Q: The target is bL17, a protein of the bacterial large ribosomal subunit: MRHNKKKITLGREKKPREAMFRNLAQSLILHGNIRTTQAKAKALRGVIEPLITIAKKADGLTARRQIQAVLYTDEAINKLVKEVGSKYKDRQGGYTRVIKLPPRKNDGALMARIELV

The starting binder is a nanobody, numbered sequentially along its chain: QVQLVESGGGLVQAGGSLRLSCAASERGSSIRGGGWFRQAPGKEREFVAAIYRFFSIMDYADSVKGRFTISRDNNKNTISLQMNSLKPEDTAVYYCAALSEYSSIRRRDYIDHWGQGTQVTVSS

Where do they meet?

A: The nanobody's CDR2 and CDR3 loops face a mostly helical surface of the target. It includes a hydrophobic patch of F21, V47, P50, L51, I54 and V70, along with polar residues such as K42, R45, E49, K57, Q66 and loop residue Q92. All structures and binding effects here are predicted, not measured.

Q: Mutated positions are always the binder's, and the residues they touch are the target's. One mutant changes F to Y at position 54, S to A at 56, S to D at 103 and R to N at 107. F54 packs against F21 and V47, S56 grazes Q66, S103 grazes R45, G46 and E49, and R107 hydrogen-bonds to Q92's backbone. Is binding diminished?

A: Yes, predicted binding is diminished, so the starting design remains the parent, the best so far. Y54 and N107 keep the old contacts. D103 forms a salt bridge with R45 but sits near E49, whose like charge may offset the gain.

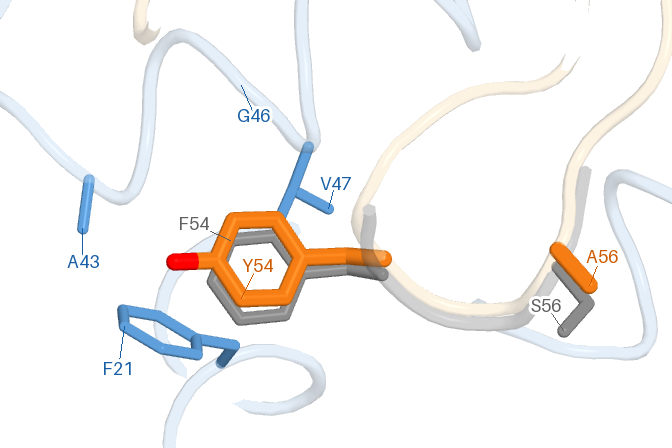
F to Y at 54 and S to A at 56 near the target's F21 and V47, with old side chains gray, new ones orange and target residues blue. Here and below, any dashes link polar atoms that lie close in one sampled model; a bond that most other predictions lack is treated as absent in the text.

Q: Take Y to F at position 52 and F to V at 54, CDR2 rings that rest on P50 and on F21 and V47, respectively. Statement: this would impair recognition. True?

A: True, predicted recognition is severely impaired, with no reliable placement on the target. Either the lost hydroxyl or the smaller side chain at 54 could be responsible.

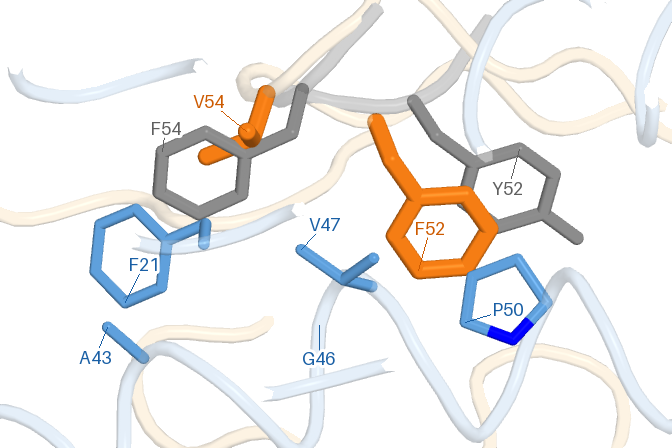
Y to F at 52 and F to V at 54, with the target's F21, V47 and P50.

Q: Would S to T at position 56 with I to V at 57 strengthen the grip? S56 only brushes Q66, while I57 lies against P50, L51, I54 and V70.

A: No, the modelled grip is far weaker, and no clear binding geometry emerges. Valine may underfill the hydrophobic patch, or the branched threonine may disturb the loop.

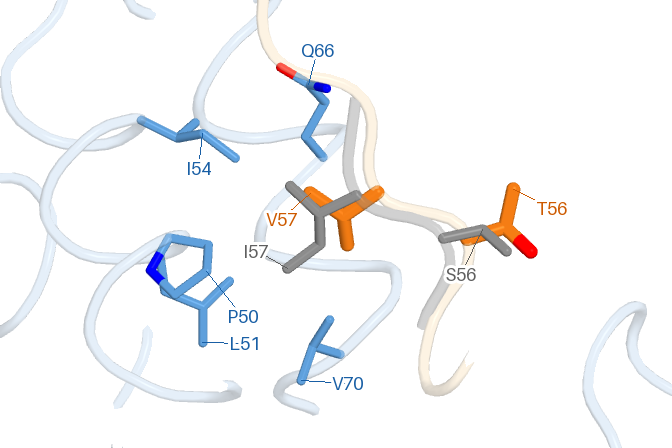
S to T at 56 and I to V at 57, with the target's P50, L51, I54, Q66 and V70.

Q: Consider I to L at position 57, on that same patch, and M to T at 58, whose backbone hydrogen-bonds to Q66. Is binding diminished?

A: No, it is predicted to be enhanced, and this mutant becomes the parent. L57 packs against L51, I54, Q66 and V70, and T58 keeps the backbone bond. Leucine's different branching may fit better, though threonine could also contribute.

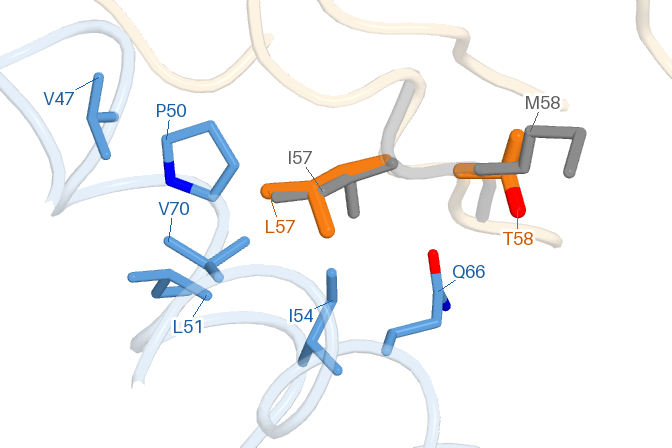
I to L at 57 and M to T at 58, with the target's L51, I54, Q66 and V70.

Q: Now take Y to F at position 52, L to A at 57, D to I at 59 and Y to W at 102. Y52 touches P50, L57 the hydrophobic patch and Y102 A43, while D59 forms a salt bridge with K57. Would recognition suffer?

A: Yes, severely in the prediction, which finds no convincing arrangement. Removing both hydrophobic bulk and a charge pair is a plausible cause.

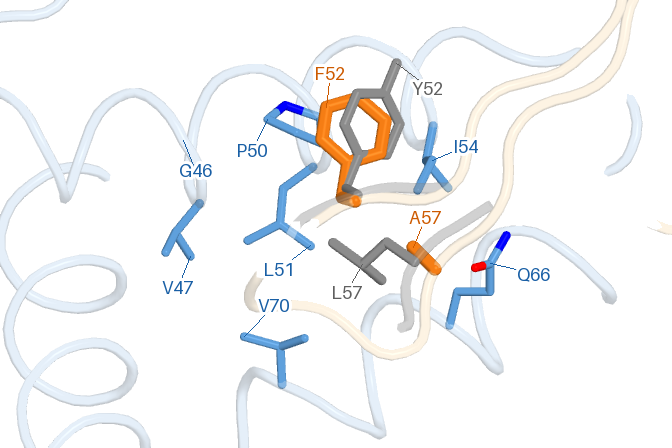
L to A at 57 and Y to F at 52, laid onto the parent's pose near the target's P50, L51 and I54.

Q: Would F to N at position 55 with E to T at 101 tighten the hold? F55 packs against E18, R22, V47 and V70, and E101 has no lasting contact.

A: No, the predicted hold is far weaker, without a dependable pose. A small polar amide probably cannot replace a ring spanning so much surface.

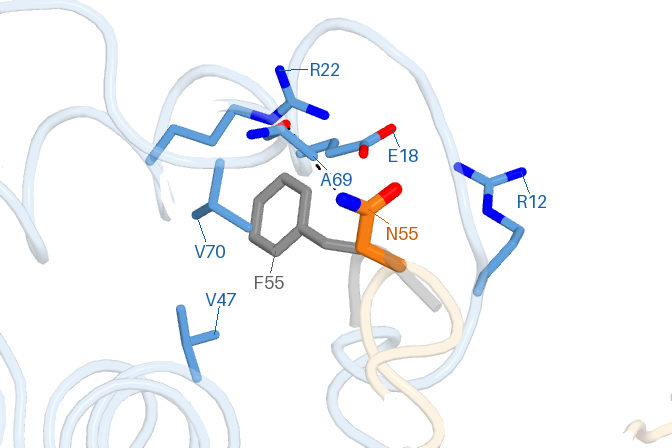
F to N at 55, with the target's E18, R22, V47 and V70.

Q: Is binding diminished by R to N at position 32 and S to G at 103? R32, in CDR1, makes no steady contact, and S103 skims G46.

A: No, computed binding is about the same, and the parent stays. G103 brushes E49 and P50. The binder's F54 reaches R17 and its Y110 hydrogen-bonds to G94's backbone, without evident benefit.

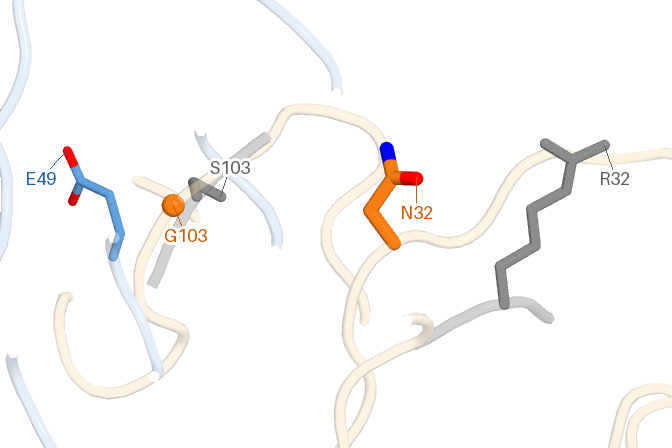
S to G at 103 and R to N at 32, with the target's E49.

Q: Pair R to N at position 32 with Y to P at 102, where the tyrosine rests on A43. Statement: recognition would be impaired. True?

A: Not true; predicted recognition stays steady, and the parent is unchanged. N32 makes no steady contact and P102 packs against R45 and G46, so the aromatic ring appears dispensable.

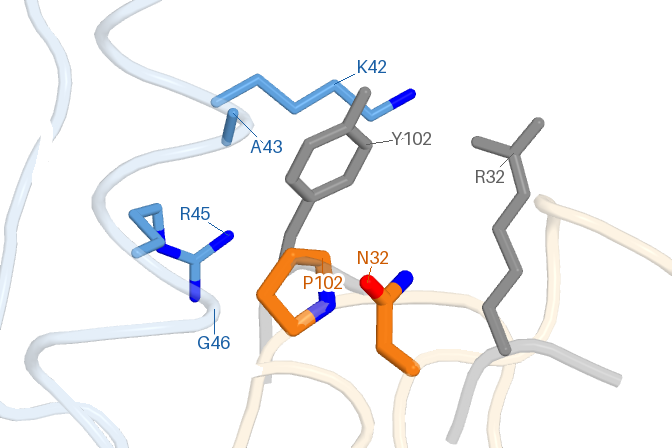
Y to P at 102 and R to N at 32, with the target's A43, R45 and G46.

Q: Take F to L at position 55, S to M at 56, D to Q at 59 and Y to A at 102. The originals touch E18, R22 and two valines; Q66, lightly; K57; and A43, respectively. Would the grip strengthen?

A: No, it is expected to weaken greatly, and the binder's placement becomes uncertain. Losing the ring at 55 or the charge at 59 could explain this, but neither is isolated.

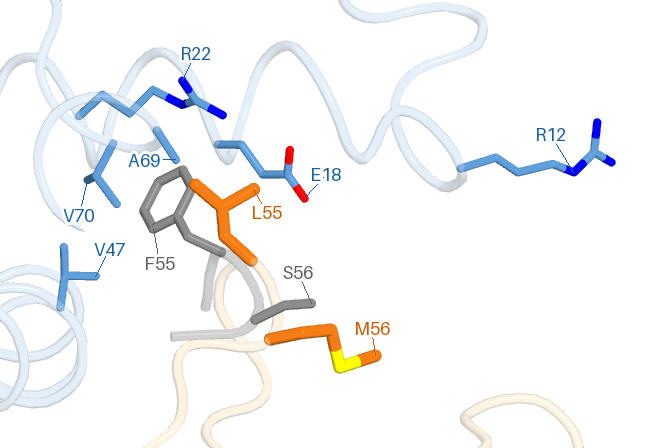
F to L at 55 and S to M at 56, with the target's E18, R22, V47 and V70.

Q: In this parent F54 touches G46 and V47, and Y102 touches A43. Is binding diminished by F to M at position 54 and Y to Q at 102?

A: No, predicted binding is roughly unchanged, so the parent stays. M54 packs against F21 and V47, the binder's L57 gains P50, and Q102 has no steady contact. A long hydrophobic side chain apparently can replace the ring at 54.

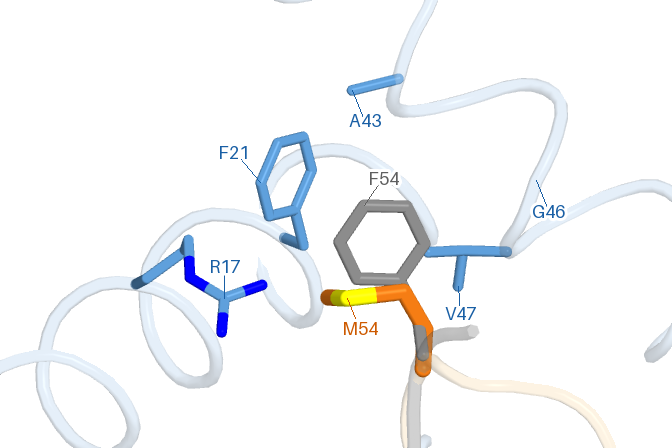
F to M at 54, with the target's F21, G46 and V47.

Q: Consider R to N at position 32, S to V at 104, R to S at 106 and I to V at 111. S104 grazes E49, T53 and G93, R106 grazes T53 and Q92, and the others lack steady contacts. Would this impair recognition?

A: No, predicted recognition improves, making this the new parent. V104 packs against E49 and P50, S106 hydrogen-bonds to Q92, N32 brushes G46 and L57 gains P50, while V111 stays out of contact. Firmer CDR3 contacts and less positive charge near a basic target may both help.

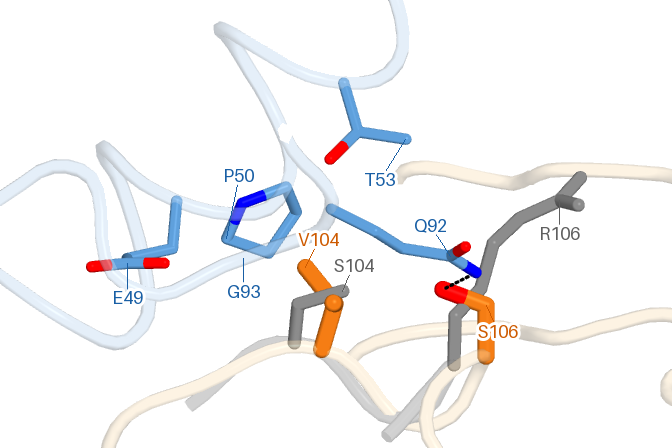
S to V at 104 and R to S at 106, with the target's E49, P50 and Q92.

Q: Take S to L at position 56, L to M at 57, S to P at 106 and R to M at 107. S56 skims Q66, L57 covers P50, L51, I54 and Q66, and the other two contact Q92. Would the grip strengthen?

A: No, the modelled grip is far weaker, with no trustworthy pose. Proline cannot make serine's hydrogen bond, and the CDR2 mutations may spoil the fit.

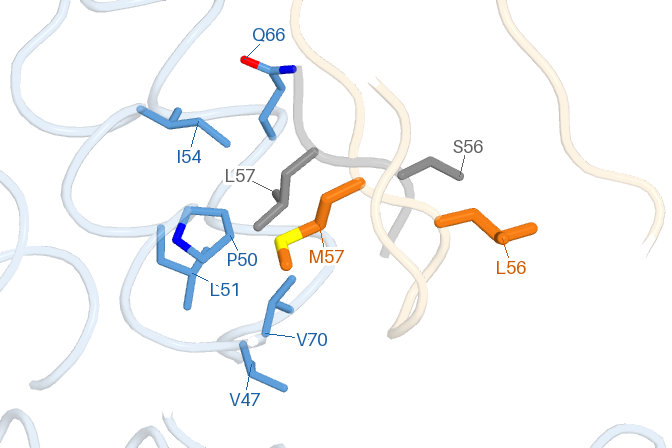
L to M at 57 and S to L at 56, with the target's P50, L51, I54 and Q66.

Q: Is binding diminished by L to F at position 57, on that patch, and T to I at 58? T58 now bonds to Q66 through both backbone and side chain.

A: Yes, predicted binding falls sharply. F57 keeps leucine's contacts and adds V70, but the binder shifts, and I58 retains only the backbone bond. The ring may be too bulky to seat the loop as before.

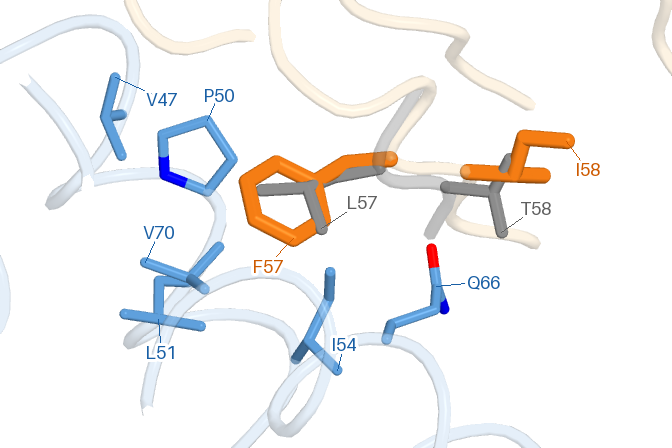
L to F at 57 and T to I at 58, with the target's L51, I54, Q66 and V70.

Q: R53 lies near the like-charged R17, and F54 packs against F21 and V47. Statement: R to F at position 53 with F to W at 54 would impair recognition. True?

A: Not true; computed recognition holds steady, and the parent is kept. F53 has no stable contact, W54 adds R17 and E18, and T58 loses its side-chain bond to Q66. Gains and losses may cancel.

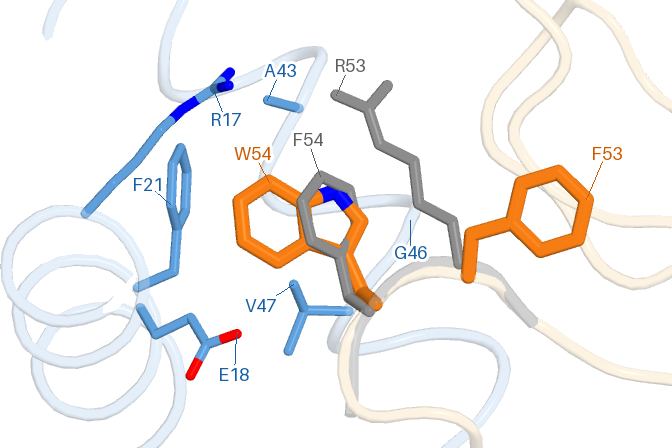
R to F at 53 and F to W at 54, with the target's R17, E18, F21 and V47.

Q: Would Y to E at position 52 with E to D at 101 strengthen binding? Y52 rests on P50, and E101 has no steady partner.

A: No, predicted binding is far weaker, and no orientation is convincing. A carboxylate is probably a poor substitute for a ring against proline.

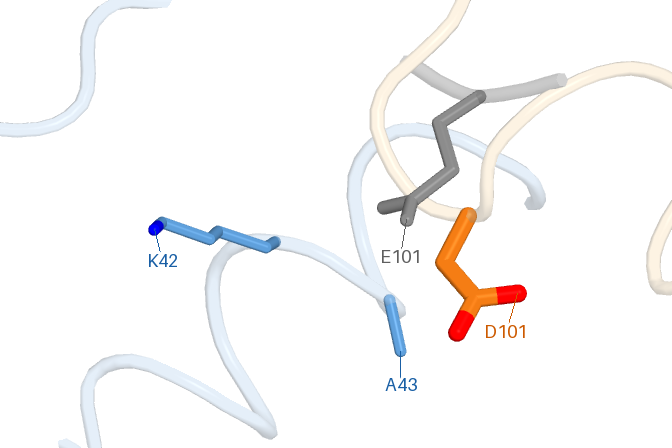
E to D at 101, with the target's K42 and A43.

Q: Is binding diminished by Y to W at position 52 and S to K at 106, which touch P50 and Q92, respectively?

A: Yes, greatly, according to the prediction. W52 still meets P50, but the binder shifts, K106 merely grazes T53, and V104 loses E49 and P50. The larger ring or the added charge may displace it.

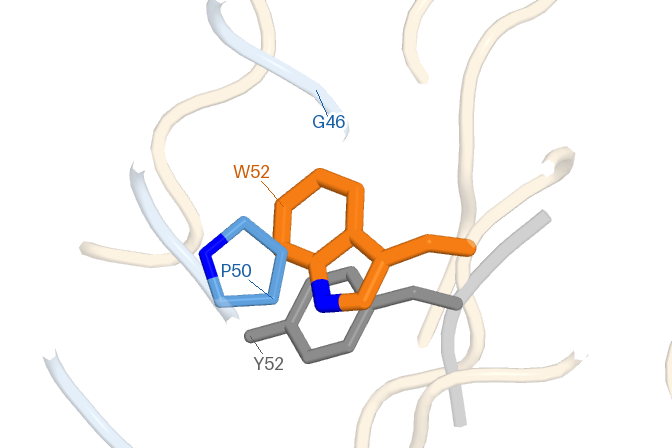
Y to W at 52, with the target's G46 and P50.

Q: Y102 now packs against K42, A43 and R45, and S103 brushes E49 and G94. Would Y to P at position 102 with S to G at 103 impair recognition?

A: No, predicted recognition improves, and both are kept. P102 packs against K42 and R45, G103 skims E49 and P50, and the binder's E101 gains a salt bridge with K42, though V104 leaves P50. Each mutation appeared in a neutral mutant of an earlier parent, so the benefit may depend on their pairing or on the altered CDR3 around them.

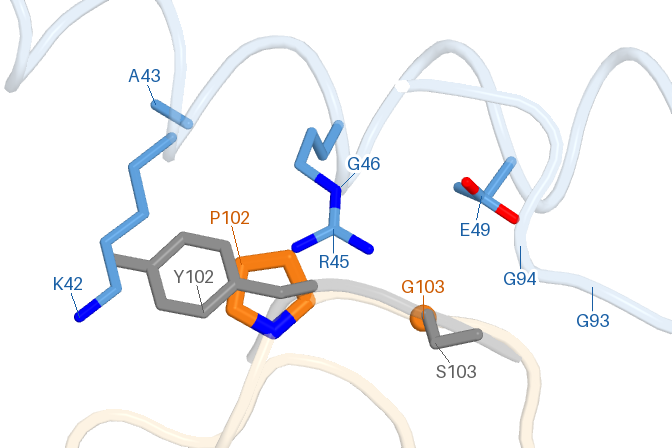
Y to P at 102 and S to G at 103, with the target's K42, R45 and E49.

Q: Which design is best overall?

A: That last mutant, predicted to bind far better than the start, with a confidently modelled interface. It carries N32, L57, T58, P102, G103, V104, S106 and V111: QVQLVESGGGLVQAGGSLRLSCAASERGSSINGGGWFRQAPGKEREFVAAIYRFFSLTDYADSVKGRFTISRDNNKNTISLQMNSLKPEDTAVYYCAALSEPGVISRRDYVDHWGQGTQVTVSS

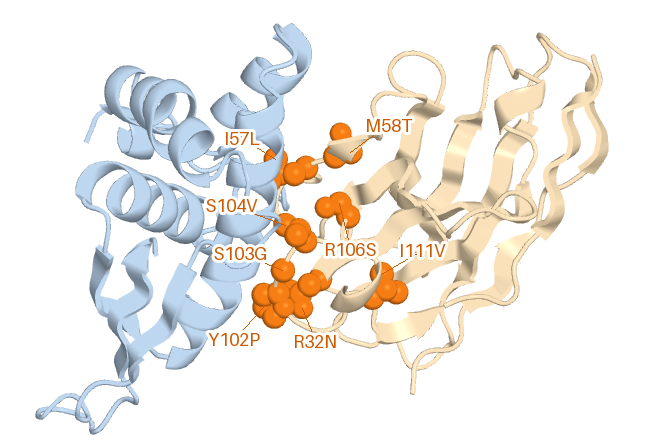
The final complex, with the target pale blue, the binder pale orange and side chains that differ from the start as orange spheres.

Q: What does this target want from a binder?

A: The predictions favor a hydrophobic CDR2, with Y52 on the target's P50, F55 across E18, F21, R22, V47 and V70, and L57 on P50, L51 and I54. Position 54 accepts large hydrophobic residues: phenylalanine, methionine or tryptophan. At the polar edge, the binder's T58 bonds to Q66 and its D59 pairs with the target's K57.

In CDR3 they favor E101 facing the target's K42, proline and glycine at 102 and 103, valine at 104 against E49, and R107 on Q92, with a small serine at 106.

They argue against replacing Y52, F55, S56 or D59, shrinking or enlarging position 57, and putting an acid at 103 beside the target's E49. Those mutations all came in combinations, so their individual costs remain uncertain.